Designing a minibinder against Acidiferrobacter endoribonuclease YbeY

Target sequence: MHIDLAVACDDCAVPSRPALVRWCKAALTEAEGSVRVGLRVVAEPEAAELNGRFRGRPGPTNVLSFPYDDVSLGKTRFLGDIVICAPLVKAEAARAGCPENAHWAHLVIHGILHLQGFDHETDQDARVMEARETRILTGLGFTDPYR

Starting binder, 92 residues: MSEEEEEEEEDIELFKNAMNQEFGTNEQDIQFLIVLLHRLLLLFFPDFEKYRIEVFQTVKEIFKEMSEEEKKELIELLVELAKILLKKLKEQ

A model of the two together, with the target as the first chain:
Amino acid sequence: MHIDLAVACDDCAVPSRPALVRWCKAALTEAEGSVRVGLRVVAEPEAAELNGRFRGRPGPTNVLSFPYDDVSLGKTRFLGDIVICAPLVKAEAARAGCPENAHWAHLVIHGILHLQGFDHETDQDARVMEARETRILTGLGFTDPYR
Amino acid sequence: MSEEEEEEEEDIELFKNAMNQEFGTNEQDIQFLIVLLHRLLLLFFPDFEKYRIEVFQTVKEIFKEMSEEEKKELIELLVELAKILLKKLKEQ
């Protein structure tokens, strides 16, 4: 598992690369082969621009996922890119009264599941995705994010 | 040669071999070329990283709207650019 990490947010606290890799690996549904993912950490202006342009929604959002369609180079599979808005992660964790790293882990896992084709457009799809997120997070030692 | 230089040279050769395949006008081939070209461009222009997502998504959407002849022309241009970048990278 390799992460192409780009931090485009000044003065943002970003989890360590080993932590990010551990969380991404825990969210992979298939254990075989080499997997690569892009992770871009941004501030609110860039998050809002991407959200507006590619999702048709105003304002920033905490995580965006941009999957590739079955792209491999050699034995390495490229999943796509995840964008996380670090100021929103911080603000949301503070409002929820939860550890910032726990919220980071949740959003990273959420993004990786999306890159692999999970969604939450229907109530059934949301329940499947949330159950998988909870299992992964509790297996890593975090609390259930939906409680 | 260091292990890092040997790995970089092996990656360059992998990229060159990937470019020797034939490319059609399907979405998987354009996505492969965009990913490959972006990785090559980052070796020359690290600041291009901030445009990766926008460029990939925009080209993906525009490609769907192109005629088959326009798709073929775009694919040929991207392949040629990738070959030029690979050649320059090997020359240092």

The site on YbeY spans a sheet carrying Asp4, Arg36, Phe66, Phe78 and Asp81, a helix carrying Glu49, Arg53 and Phe54, and the stretch from Tyr68 to Leu73. The binder meets it with its first three helices. All structures and changes in binding here are computed, not measured. Each variant is made from the incumbent, the best design so far, and compared with it.

The interface after Gln31→Met/Phe56→Ile is predicted to be far more stable. In helix 2, Met31 gives up glutamine's hydrogen bond to the backbone of target Asp69 and lies against target Tyr68, which Ile56 in helix 3 touches as phenylalanine did. Flanking that ring with aliphatic side chains may suit it, though neither replacement is tested alone. This variant becomes the incumbent.

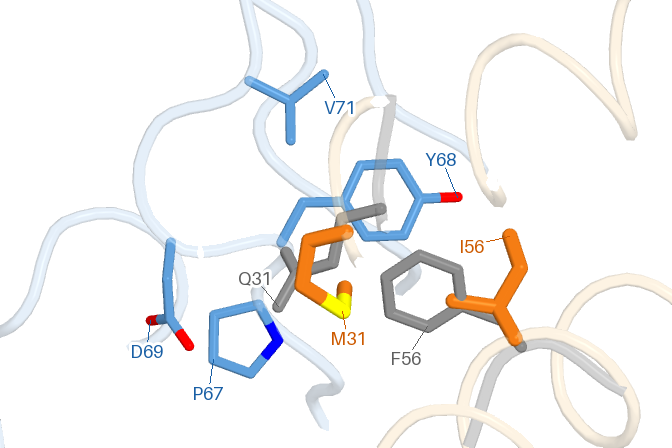
Gln31→Met/Phe56→Ile near target Tyr68 and Asp69, with old side chains gray, new ones orange and target residues blue. Each close-up shows one of several predicted models, with close polar atoms joined by dashes; some don't hold up in repeat predictions, and the text doesn't count them.

If Glu7→Arg/Met31→Gly/Arg39→Ala were made, binding would probably be badly compromised. Position 7, in helix 1, trades a salt bridge with target Arg36 for a like charge near target Arg17. Gly31 leaves target Tyr68, and Ala39 loses arginine's salt bridge to target Asp4 and its packing on target Arg36 and Phe78. Any of these could contribute.

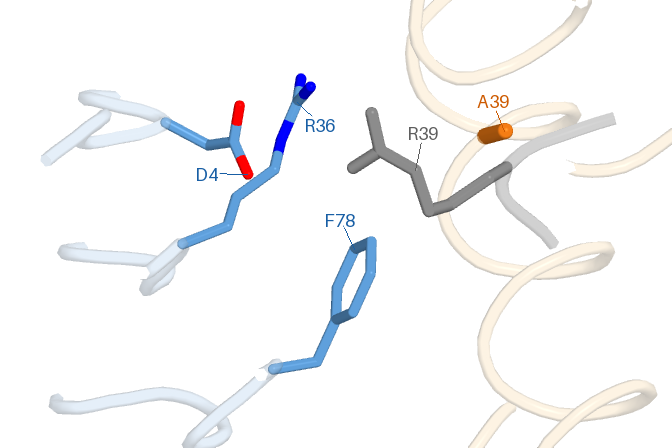
Arg39→Ala with target Asp4, Arg36 and Phe78.

With Phe15→Trp/Gln28→Glu/Met31→Arg, binding is expected to weaken sharply. Trp15 loses a faint contact with target Leu73, and Glu28 brings an acid near target Asp70. Arg31 hydrogen bonds to the backbone of target Tyr68 and Asp69, perhaps a poor substitute for methionine's nonpolar packing.

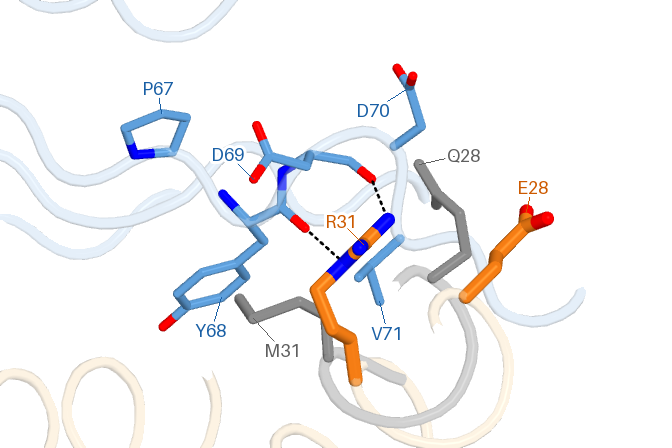
Met31→Arg/Gln28→Glu with target Tyr68, Asp69 and Asp70.

Predicted binding after Arg39→Val/Glu54→Leu is worse than the incumbent's. Leu54, in helix 3, removes a like charge near target Glu49 and rests on target Phe54. Val39, however, makes no lasting contact, and losing arginine's reach to target Asp4 may outweigh that relief.

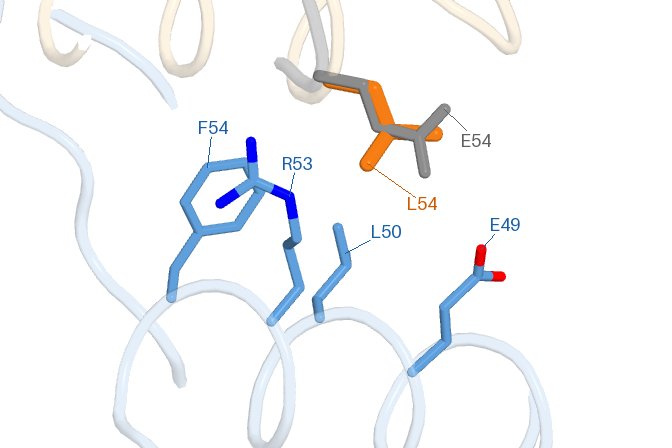
Glu54→Leu with target Glu49, Leu50, Arg53 and Phe54.

In the model, Gln28→Ile/Gln57→Val greatly destabilizes the complex. Position 28 loses only a glancing contact with target Asp69 and Asp70, and Val57 meets target Phe54 and Phe66 as glutamine did. These contacts explain little, although both new residues are beta-branched and less suited to a helix.

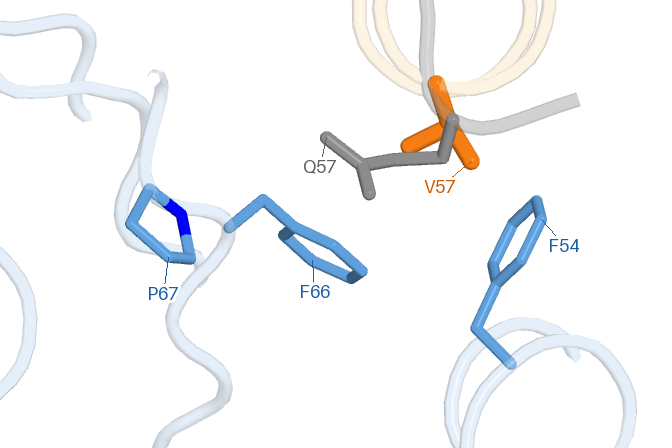
Gln57→Val with target Phe54, Phe66 and Pro67.

The prediction for Arg39→Met/Gln57→Trp is a loss. Met39 keeps target Phe78 but cannot form the salt bridge to target Asp4, which binder Arg52 takes up. Trp57 adds target Pro67 to its aromatic partners, yet the extra surface evidently does not rescue the pair.

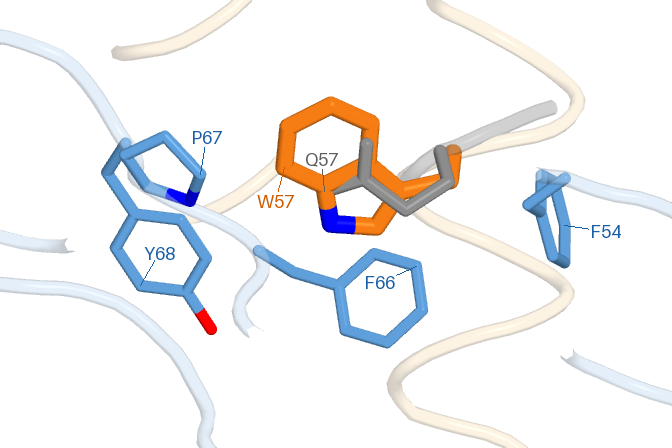
Gln57→Trp with target Phe54, Phe66, Pro67 and Tyr68.

The interface after Val35→Ala/Ile56→Leu/Glu61→Arg is plausibly much less stable. Val35, in helix 2, sits against target Tyr68 and Val71, whereas alanine only grazes Tyr68. Leu56 still reaches that ring, but Arg61, in helix 3, leaves target Phe54. Thinner coverage of both aromatics is a likely cost.

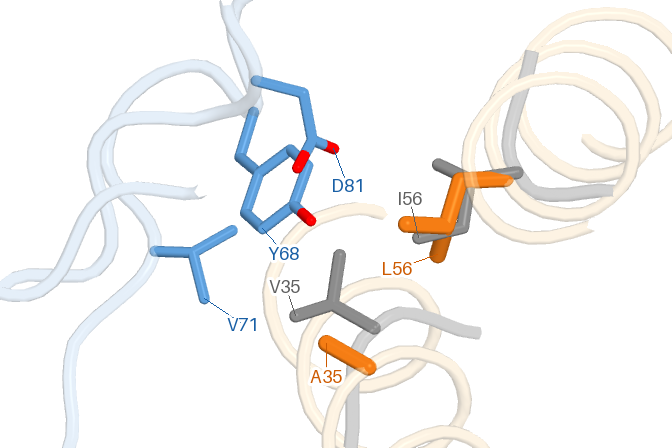
Val35→Ala/Ile56→Leu with target Tyr68 and Val71.

If Gln28→Leu/Glu49→Trp/Glu54→Phe were made, binding would probably suffer greatly. Binder Glu49 only brushes target Ala6, while tryptophan spreads over the sheet from Asp4 to Arg40. Leu28 meets target Asp70, and binder Phe54 meets target Arg53 and Phe54. The added contacts do not explain the loss, though covering charged groups with nonpolar bulk can be costly.

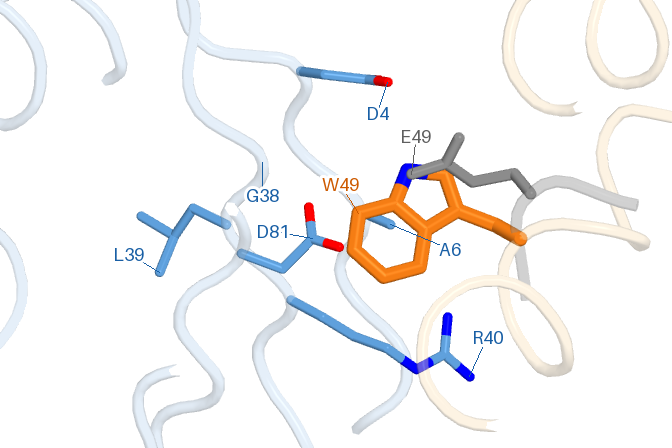
Binder Glu49→Trp with target Asp4, Ala6, Gly38 and Arg40.

With Lys50→Ile/Glu54→Asp/Glu61→Ser, binding is expected to fall steeply. Ile50, like lysine, hardly reaches target Arg40, and Asp54 gains a salt bridge to target Arg53. Ser61 no longer touches target Phe54, which may matter, as may the poorer helix propensity of all three new residues.

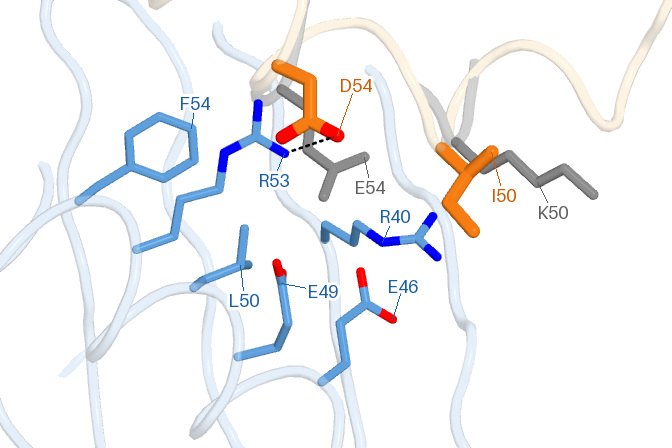
Glu54→Asp/Lys50→Ile with target Arg40, Glu49 and Arg53.

Modelled binding after Arg39→Gln/Thr58→Tyr is worse than the incumbent's. Gln39 hydrogen bonds to target Asp4 but lacks arginine's charge and its packing on target Arg36 and Phe78. Tyr58, in helix 3, swaps a hydrogen bond to target Arg53 for packing on Arg53 and Phe54. Either exchange could be unfavorable.

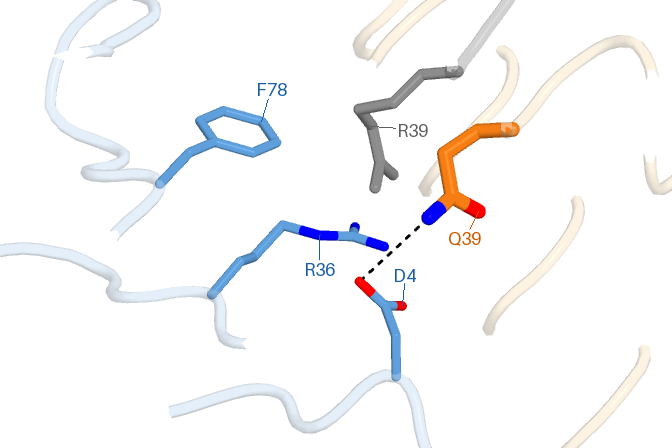
Arg39→Gln with target Asp4, Arg36 and Phe78.

In the model, Phe32→Leu/Arg39→His/Ile56→Thr leaves the complex about as stable as before. His39 hydrogen bonds to target Asp4 and Arg36, and Thr56 stays on target Tyr68. Leu32, in helix 2, settles against target Val71, Ser72, Leu73 and Phe78, where phenylalanine made only light contact. Histidine may be an adequate substitute, or leucine may offset its cost. The incumbent stays.

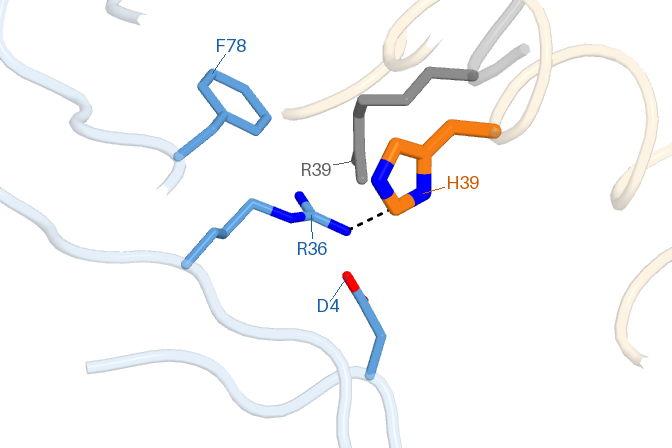
Arg39→His with target Asp4, Arg36 and Phe78.

The prediction for Asp11→Val/Arg52→Lys/Glu54→Tyr is a gain. Val11, in helix 1, puts a nonpolar group on target Phe78, and Lys52 preserves the salt bridge to target Asp81. Tyr54 turns a like-charge approach to target Glu49 into a hydrogen bond and lies against target Leu50 and Phe54. Binder Glu8 also pairs with target Arg36. The credit cannot be divided, and all three replacements enter the incumbent.

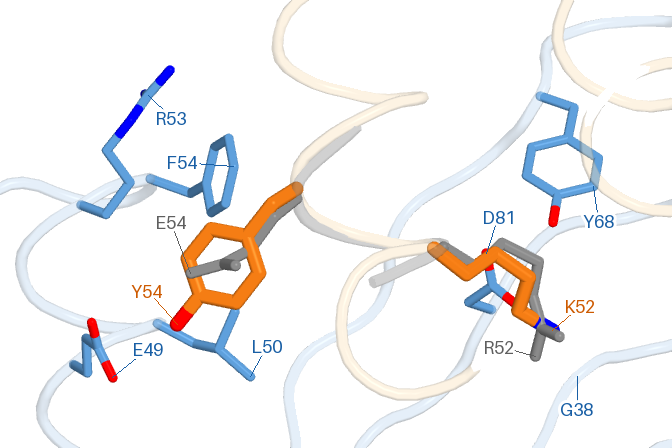
Glu54→Tyr/Arg52→Lys with target Glu49, Leu50, Phe54 and Asp81.

The interface after Gln28→Phe/Lys52→Gln/Glu61→Pro is plausibly far less stable. Phe28 remains marginal, and Gln52 offers hydrogen bonds to target Tyr68 and Asp81 in place of a salt bridge. Pro61 loses glutamate's salt bridge to target Arg53 and its contact with target Phe54, and may distort helix 3. The binder also shifts on the target.

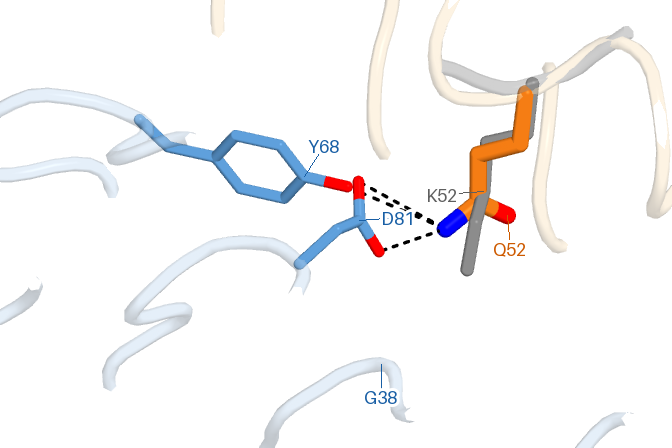
Lys52→Gln with target Tyr68 and Asp81.

If Lys50→Arg/Tyr54→Phe/Gln57→Pro were made, binding would probably be severely compromised. Arg50 still only skims target Arg40. Binder Phe54 retains tyrosine's packing but has no hydroxyl for target Glu49. Pro57 still touches target Phe54 and Phe66, but proline disrupts helices, so the missing hydroxyl cannot be singled out.

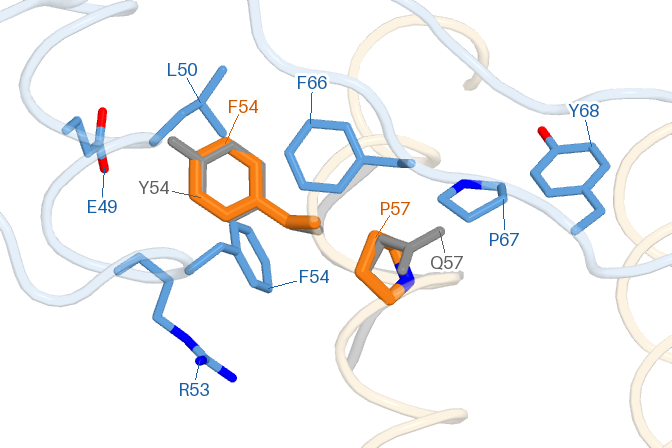
Tyr54→Phe/Gln57→Pro with target Glu49, Phe54 and Phe66.

With Glu49→Tyr/Ile53→Trp/Thr58→Ile, binding is expected to weaken drastically. In the incumbent, these helix 3 positions touch target Ala6, pack against target Phe66 and Asp81, and hydrogen bond to target Arg53, respectively. The variant cannot be placed reliably, so its contacts are unknown and crowding by the larger rings is only a guess.

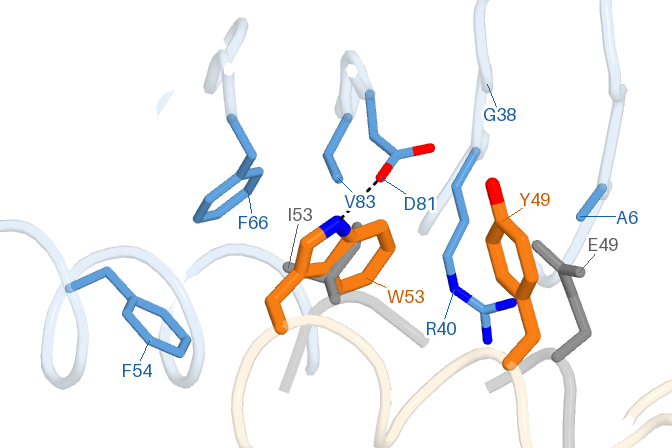
Ile53→Trp/Glu49→Tyr with target Ala6, Phe66 and Asp81.

Predicted binding after Glu8→Lys/Gln57→Met/Glu61→Gln is worse than the incumbent's. Met57 extends to target Tyr68, but Lys8 loses the salt bridge to target Arg36, and Gln61, though still on target Phe54, loses the one to target Arg53. Those acids plausibly matter more than the added packing.

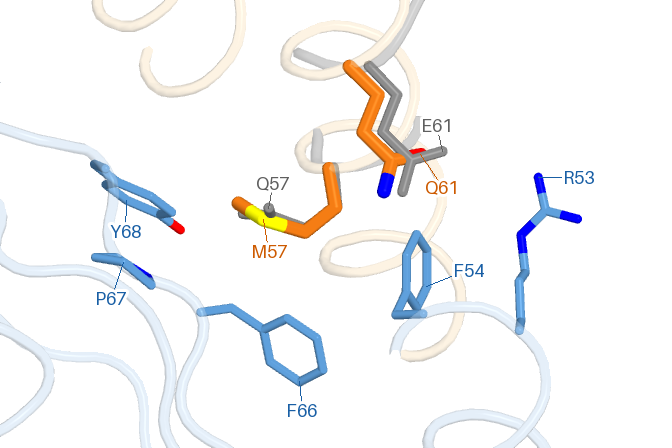
Gln57→Met/Glu61→Gln with target Arg53, Phe54, Phe66 and Tyr68.

In the model, Glu7→Asn/Val35→Arg/Lys60→Phe strongly destabilizes the complex. Asn7 drops its salt bridge to target Arg36, and Phe60 forfeits lysine's bonds to target Asp69 and the Pro67 backbone. Arg35 keeps target Tyr68 and Phe78 and reaches Asp4, but places a positive charge near Arg36, in a spot that may prefer valine.

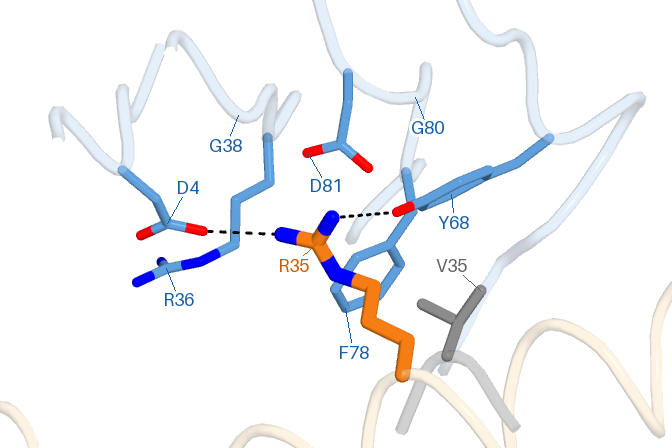
Val35→Arg with target Asp4, Arg36, Tyr68 and Phe78.

The prediction for Asn17→Glu/Gln21→Met/Lys87→Glu is a gain. These positions lie in helix 1, the following loop and helix 4, and none holds a lasting target contact before or after. The contacts offer no explanation, though an effect on the binder's fold or overall charge is possible. The variant becomes the incumbent.

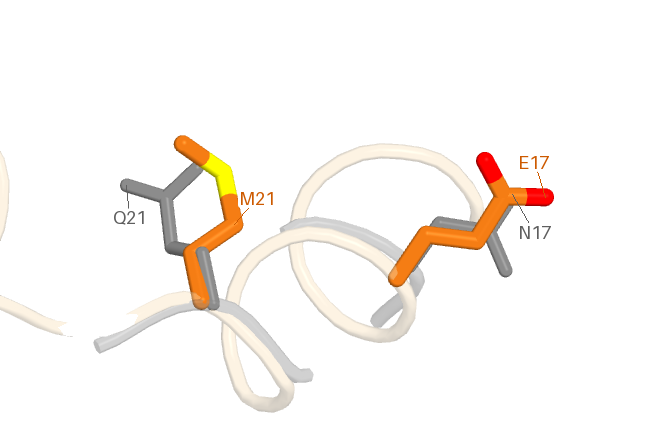
Asn17→Glu/Gln21→Met, with no target residue close enough to be drawn.

The interface after Leu14→Gln/Asp29→Ser is plausibly much less stable. Gln14 still meets target Leu73, but sets a polar amide against a nonpolar side chain, and binder Glu4, Glu8 and Val11 lose their contacts. This suggests that leucine helps seat helix 1, although position 29, which touches the target in neither form, could act indirectly.

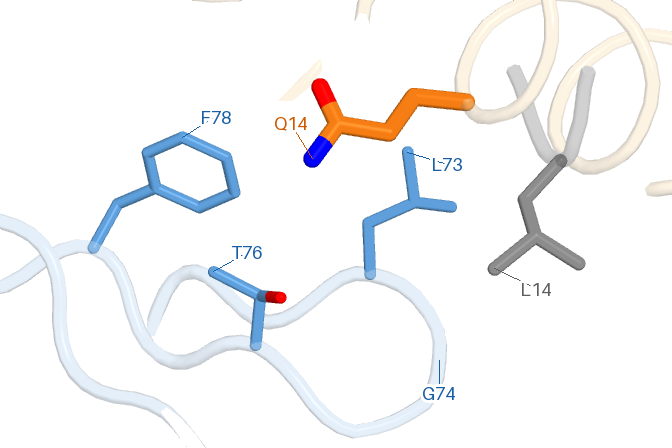
Leu14→Gln with target Leu73 and Phe78.

The best design combines Gln31→Met/Phe56→Ile, Asp11→Val/Arg52→Lys/Glu54→Tyr and Asn17→Glu/Gln21→Met/Lys87→Glu. It has a confidently modelled interface and is predicted to bind far better than the starting design.

Final binder: MSEEEEEEEEVIELFKEAMNMEFGTNEQDIMFLIVLLHRLLLLFFPDFEKYKIYVIQTVKEIFKEMSEEEKKELIELLVELAKILLEKLKEQ

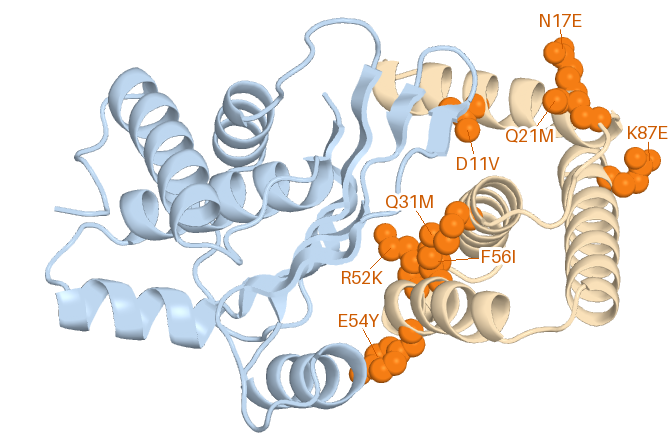
The final complex, with the target pale blue, the binder pale orange and side chains that differ from the start as orange spheres.

Since replacements always come in groups, each preference is an inference. The predictions favor nonpolar cover for two neighboring patches: binder Met31, Val35 and Ile56 around target Tyr68, and binder Val11, Leu14, Phe32 and Leu36 over target Leu73 and Phe78. Leu32 and Thr56 appear tolerable together with His39. In helix 3, they favor Ile53 and Gln57 against target Phe66, and Tyr54, whose ring covers target Leu50 and Phe54 while it hydrogen bonds to target Glu49.

Around this packing, the predictions favor complementary charges: binder Glu7 and Glu8 for target Arg36, Glu61 for target Arg53, Lys52 or arginine for target Asp81, Lys60 for target Asp69, and Arg39 for target Asp4. Binder Thr58 adds a hydrogen bond to target Arg53. They disfavor variants that shrink or charge positions 31 and 35, make position 14 polar, remove those charge pairs, put proline in helix 3, or add large aromatics at binder positions 49, 53 and 57.